# Editing a minibinder against a transglutaminase-like protein

The target was a transglutaminase-like superfamily protein, possibly a single domain of it: MSLEFLNIANLLTKNQTLNQKIITLFYTVRDIPYGNIGSRNAIDVYKQNKGTCSGKHALLKELYVAIGVEVKEFIVMHSFNEIGVDFPKKVQQILDNTNIVDPHNFIKIKVNNQWLTIDATWNLQLKQFNFPINEIWNGNKSMPISVKCTNEVYETTQPEKLKKELIQKLPKKVQNQRLLFLKECTKWLDSV

The starting binder had 63 residues: DDDDDDENLTIEEIIHLAWHARSLMRSLEEAIEQGDIEAAEEIYPFADNALSIIYRALRRAAQ

The two are predicted to dock like this:
Amino acid sequence: MSLEFLNIANLLTKNQTLNQKIITLFYTVRDIPYGNIGSRNAIDVYKQNKGTCSGKHALLKELYVAIGVEVKEFIVMHSFNEIGVDFPKKVQQILDNTNIVDPHNFIKIKVNNQWLTIDATWNLQLKQFNFPINEIWNGNKSMPISVKCTNEVYETTQPEKLKKELIQKLPKKVQNQRLLFLKECTKWLDSV
Amino acid sequence: DDDDDDENLTIEEIIHLAWHARSLMRSLEEAIEQGDIEAAEEIYPFADNALSIIYRALRRAAQ
Repeated sequence: MSLEFLNIANLLTKNQTLNQKIITLFYTVRDIPYGNIGSRNAIDVYKQNKGTCSGKHALLKELYVAIGVEVKEFIVMHSFNEIGVDFPKKVQQILDNTNIVDPHNFIKIKVNNQWLTIDATWNLQLKQFNFPINEIWNGNKSMPISVKCTNEVYETTQPEKLKKELIQKLPKKVQNQRLLFLKECTKWLDSV
Repeated sequence: DDDDDDENLTIEEIIHLAWHARSLMRSLEEAIEQGDIEAAEEIYPFADNALSIIYRALRRAAQ
């Protein structure tokens, strides 16, 4: 148990019931602006107030673990070409030329002896661009995964190791175009 | 000890609470725009709690 994440969780959820704490922490992490900061470290995401699905879910997992909630970590393969987002022309051109496959992080948490799917990837300001945001959650049901899922889903205790392995299996050109896409997407999202 | 934490918050902790409160207010606004009054009523106490903590912390810091 990390004292640092316990202190953060307590700051954000003071005087709340466990169920209220669970909801509060979802909204906190969900609305951290989406963007690539070069780190997937949970504390960096919190301190810089920015992260991708990888770092945001690492942070959410640490916060949930700190308040005694059981967490399982998952990866699902998806294509950004199928997500339905209104990308600007510069970003869309990358998608038009290459199928950008990406391993997507999400988690499940145990609430009332049931495992609920949690996906806090997209911040609410991105609604204007048709991101598939989990806008409202009351804590009693699974939410949809925030990408167009394939059947390629993995439970893992080492999600970053698995993501690296999955990315390395892609053709080198696709790997390079994926990095370009993420960089240009972050530039765009920083400007909005 | 823990009960006094919001009275002795650092400026950085207050900033993070402010970011949190802003996100809750955005969620509340969105629920209202969708006409989902039930969701808005569920979100409101979270926003109120965050703002209350900020208010108490700011008053303490101004001393």

The binder's first helix lay across the site, from target L11 and L12, past Y27 and T28, to a polar patch around K127 and E135. Its second helix reached target Q16, Q20, I23 and I136, and its acidic N-terminal loop met target K14. All structures and outcomes here are computed predictions, with no experimental measurements behind them.

## 1. D5S

Predicted binding after D5S was about the same. Binder position 5, in the acidic loop, only grazed target K14 as either aspartate or serine, so its charge seemed to matter little. The starting design stayed.

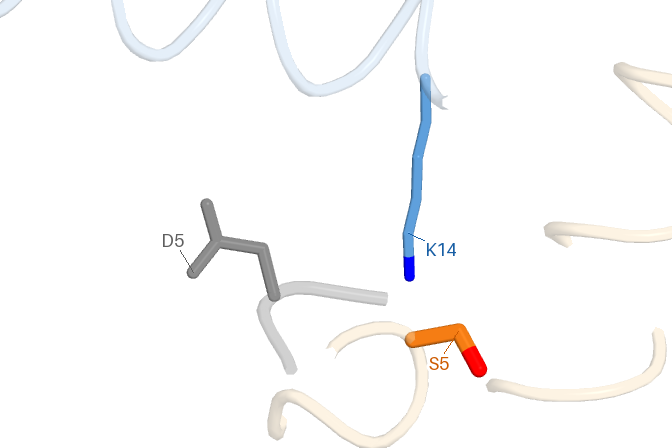
D5S near target K14, with the old binder overlaid on the new pose; close-ups show the old side chain in gray, the new in orange and target residues in blue. Each close-up shows one of several predicted models, with close polar atoms joined by dashes; the text follows the consensus of the predictions, so the two can differ.

## 2. D2S

With D2S, the binder was expected to hold the target about as strongly. Binder D2, in the same loop, had made a backbone hydrogen bond to target K14, whereas serine made no lasting contact. That bond was apparently dispensable, but the edit was not kept.

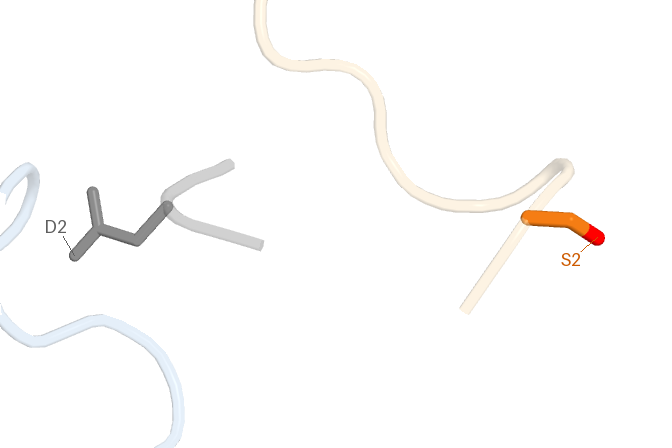
D2S, with the old binder overlaid on the new pose and no target residue close enough to draw.

## 3. E30R

Mutant E30R was modelled as roughly equivalent to the starting design. On the first helix, binder E30 had formed a salt bridge with target K127 while sitting near the like-charged target E135. Arginine reversed this, pairing with E135 and facing K127, so either charge probably brought both attraction and repulsion. Binder A39 also lost contact with target I136. The edit was left out.

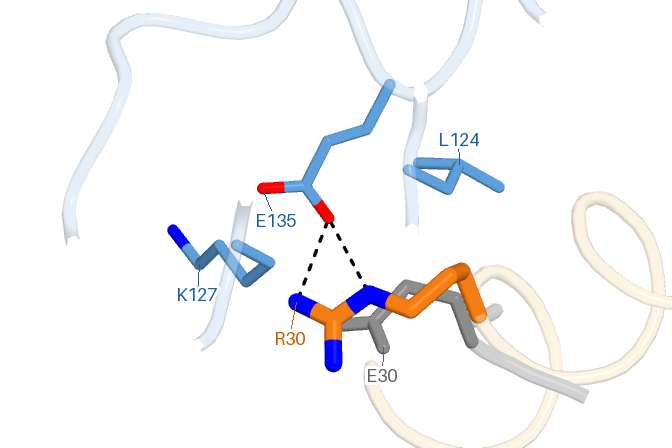
E30R beside target L124, K127 and E135.

## 4. F46W

Once F46W was in the sequence, predicted affinity was much higher. On the second helix, binder F46 had rested against target Q16, Q20 and I23. Tryptophan kept these contacts and reached target T24, suggesting that its larger ring covered this surface better.

Elsewhere, binder H20 gained a hydrogen bond to the backbone of target L12 while losing its packing against target T28. Binder E30 and A31 replaced A39 against target I136. This became the best design so far.

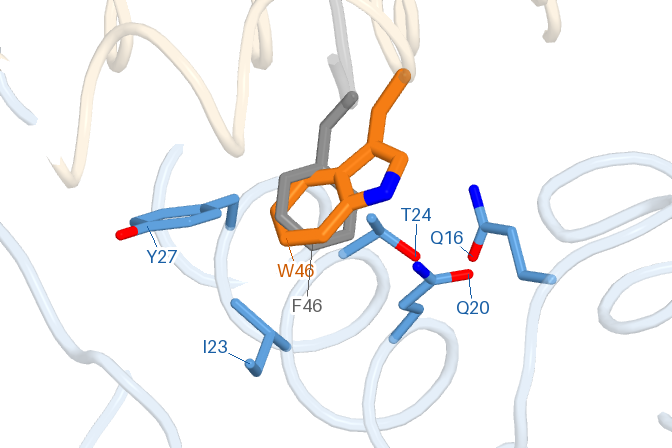
F46W among target Q16, Q20, I23, T24 and Y27.

## 5. H20R

Predicted binding after H20R was much weaker than for the best design so far. From the first helix, binder H20 had packed against target L12 and hydrogen-bonded to both its backbone and target T28. The mutant could not be placed reliably, perhaps because long, charged arginine could not reproduce the compact ring's bonding geometry. Histidine stayed.

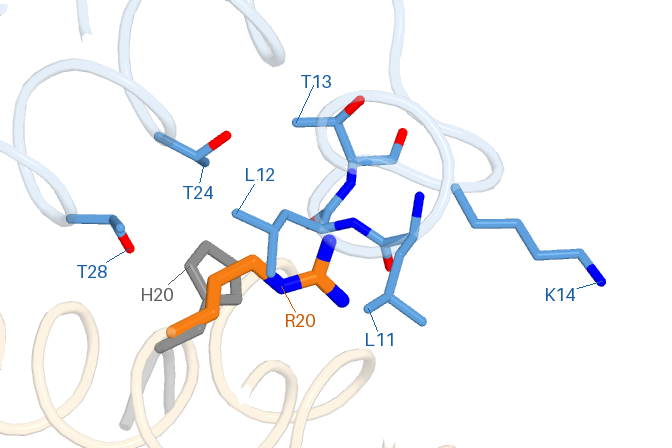
H20R overlaid on the earlier pose, near target L11, L12, T13, K14, T24 and T28.

## 6. R26E/S27R

With R26E/S27R on the first helix, the binder was expected to bind far less strongly. Binder R26 had formed a salt bridge with target D31 and a hydrogen bond with target Q125. Binder S27 had sat against target Y27 and hydrogen-bonded to target R30.

No convincing pose emerged. Each edit could have put like charges together, at target D31 and R30 respectively, but their effects could not be separated. Both were dropped.

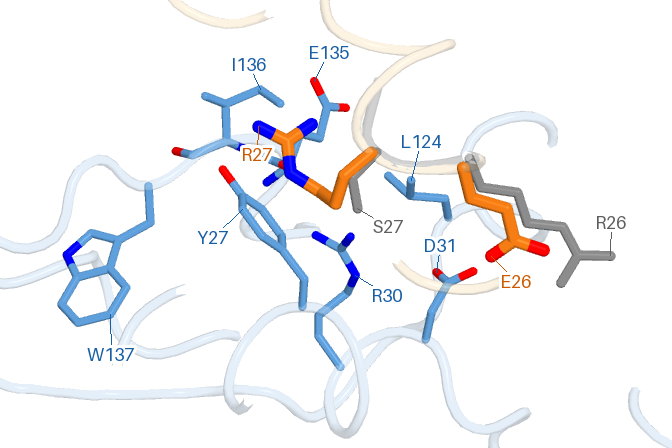
R26E/S27R overlaid on the earlier pose, near target Y27, R30, D31, L124, E135 and I136.

## 7. A31L

Mutant A31L was modelled as a much poorer binder. Binder A31, late in the first helix, had fitted against target I136, and with leucine the docking became uncertain. The space there may have suited only a small side chain, so alanine remained.

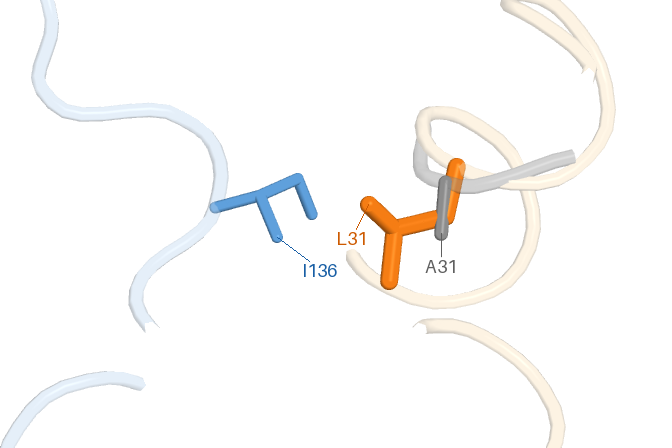
A31L overlaid on the earlier pose, next to target I136.

## 8. S23A

Once S23A was in place, predicted affinity was higher. Both serine and alanine only brushed target Y27, T28 and D31, so the contacts did not explain the gain. Alanine may have stabilized the binder's first helix, or avoided partly burying an unpaired hydroxyl. The best design so far now carried S23A/F46W.

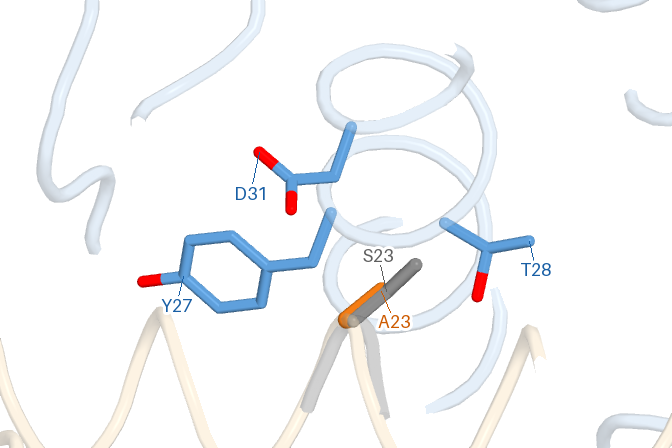
S23A facing target Y27, T28 and D31.

## 9. W19H

Predicted binding after W19H was far weaker. Binder W19, on the first helix, had leaned on target N49. Histidine had no persistent contact, and the binder adopted a different pose. The broad indole ring may have helped to fix the binder's orientation, and it was retained.

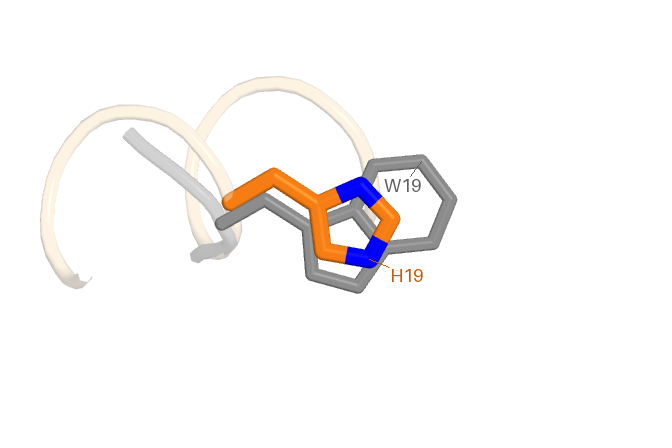
W19H, with the old binder overlaid on the new pose and no target residue close enough to draw.

## 10. L58I

With L58I, the binder was expected to bind about as strongly. Neither residue made regular contact with the target from this position late in the second helix, which fitted the neutral result of a conservative swap. The edit was not carried forward.

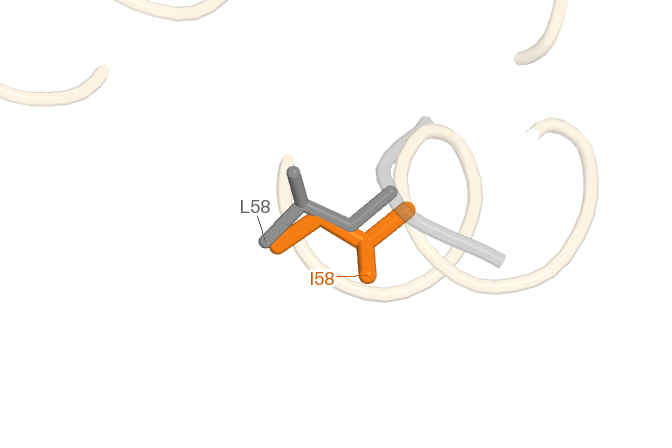
L58I, with no target residue close enough to draw.

## 11. E13Y

Mutant E13Y was modelled as a severely compromised binder. Early in the first helix, binder E13 had packed against target L11. Tyrosine instead hydrogen-bonded to target R30 and touched target L124, E135 and I136, at the other end of the site. These contacts belonged to a different pose, so they replaced the original fit rather than adding to it. Glutamate stayed.

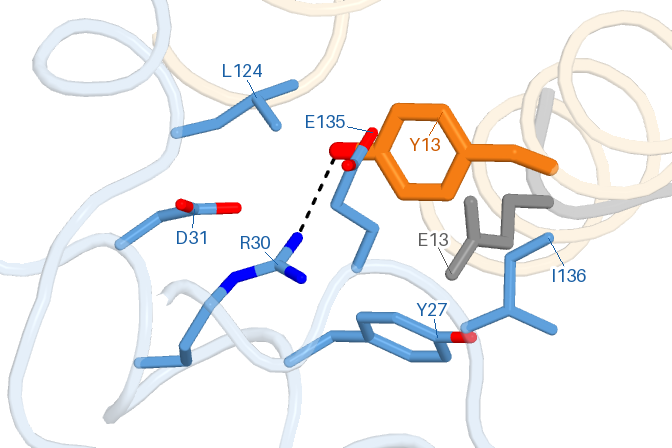
E13Y, with the old binder overlaid on the new pose, near target Y27, R30, D31, L124, E135 and I136.

## 12. H20F

Once H20F was introduced, predicted affinity was much lower, and no dependable pose was found. Phenylalanine offered a ring but lacked the nitrogens needed to hydrogen-bond with target T28 and the L12 backbone. Together with H20R, this suggested that the position needed both a compact shape and well-placed polar atoms. The edit was discarded.

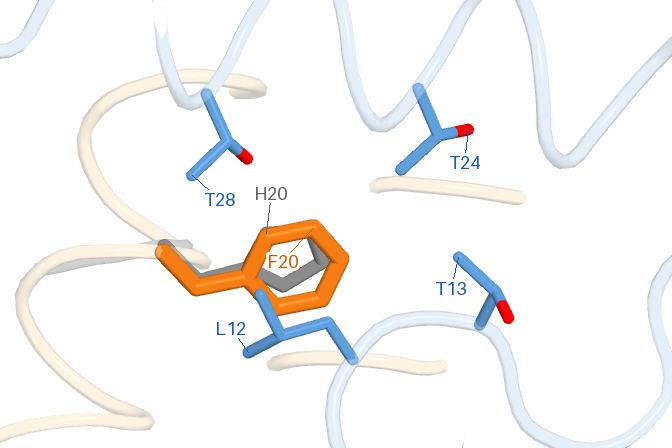
H20F overlaid on the earlier pose, near target L12, T13, T24 and T28.

## 13. W19Q/W46S

Predicted binding after W19Q/W46S was much weaker. Binder Q19 still touched target N49. Binder S46 hydrogen-bonded to target Q16 and T24 but gave up tryptophan's packing on target Q20 and I23.

Binder H16 gained contact with target K47 and lost its hydrogen bond to the target Y46 backbone, while binder L24 and A31 came away from target Y27 and I136. Small polar groups apparently could not replace broad aromatic surfaces, though neither edit alone could be blamed. Both tryptophans stayed.

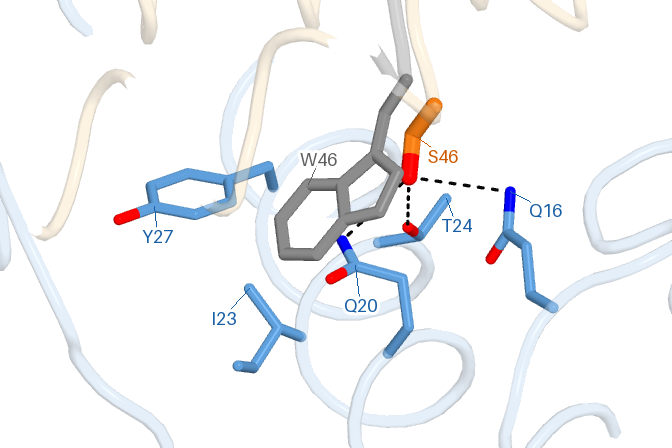
W46S among target Q16, Q20, I23, T24 and Y27.

## 14. E30A/I53R

With E30A/I53R, the binder was expected to bind more strongly. Binder A30 kept only the contact with target L124, giving up the salt bridge to target K127 but also escaping the like charge of target E135. On the second helix, binder R53 packed against target K14, as isoleucine had, and added a hydrogen bond to the backbone of target L11.

Either edit or both could have supplied the gain. The pair joined S23A/F46W in the best design so far.

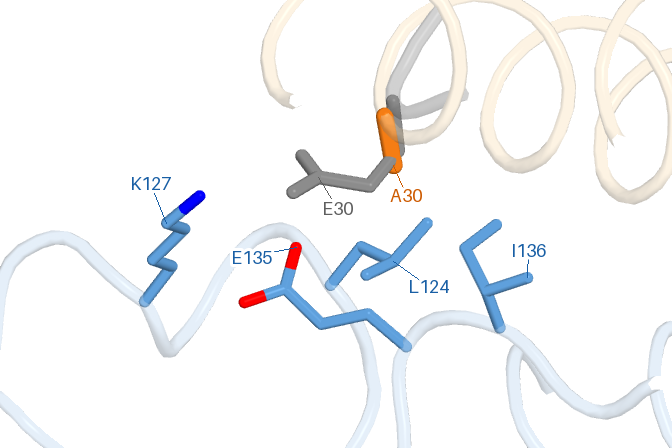
E30A beside target L124, K127, E135 and I136.

## 15. L9R/R26A

Mutant L9R/R26A was modelled as a far worse binder, sitting in another pose. Binder L9, in the loop before the first helix, had packed against target L11, whereas arginine merely grazed target I136. Binder A26 had none of R26's contacts with target D31 and Q125. Losing either the hydrophobic contact or the salt bridge could have unseated the binder, and neither edit was kept.

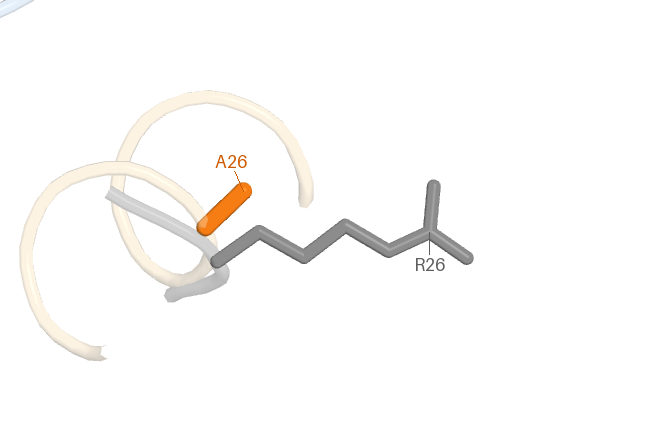
R26A, with the old binder overlaid on the new pose and no target residue close enough to draw.

## 16. R53N

Once R53N was in the sequence, predicted affinity was lower. Asparagine lost both the hydrogen bond to the target L11 backbone and the packing against target K14, and binder E7 lost its salt bridge to K14. The shorter side chain probably could not span the gap. Arginine stayed, although this comparison did not show whether it beat the original isoleucine on its own.

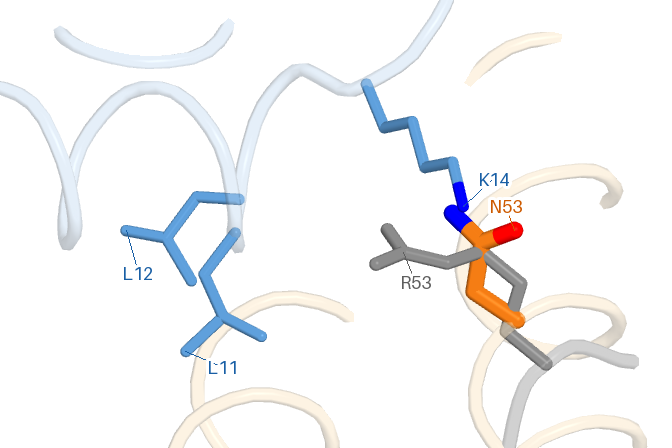
R53N near target L11, L12 and K14.

## What the predictions favor

The best design overall carried S23A/E30A/F46W/I53R. It had a confidently modelled interface and was predicted to bind far better than the start.

Its sequence was: DDDDDDENLTIEEIIHLAWHARALMRSLEAAIEQGDIEAAEEIYPWADNALSRIYRALRRAAQ

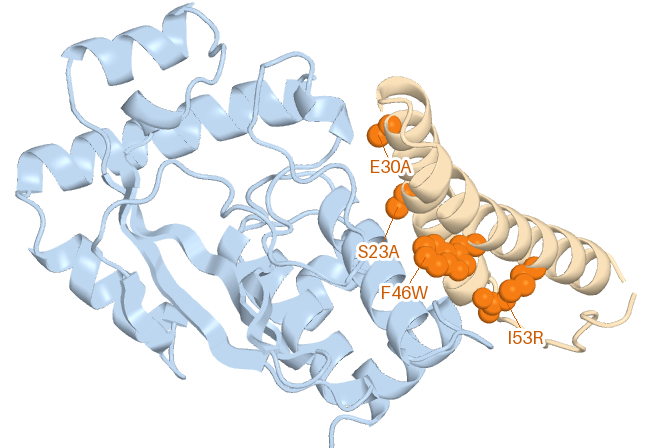
The final complex, with the target in pale blue, the binder in pale orange and side chains changed from the start as orange spheres.

Against this target, the predictions favored tryptophan at binder position 46 over target Q20, I23 and T24, and histidine at 20 bridging target T28 and the L12 backbone. They also favored tryptophan at 19 against target N49, a long arginine at 53 reaching the target L11 backbone, and small alanines at 23 and 31, the latter against target I136.

Support from paired edits was less direct. It pointed to keeping binder L9 against target L11, binder R26 opposite target D31, and binder S27 beside target Y27 and R30. Binder position 30 seemed not to need a charge between target K127 and E135, while the swaps at 2, 5 and 58 made little difference.

The changes to avoid were replacing binder H20, shrinking the tryptophans, enlarging A31, shortening R53, putting tyrosine at 13 and, more tentatively, setting like charges opposite target R30 and D31.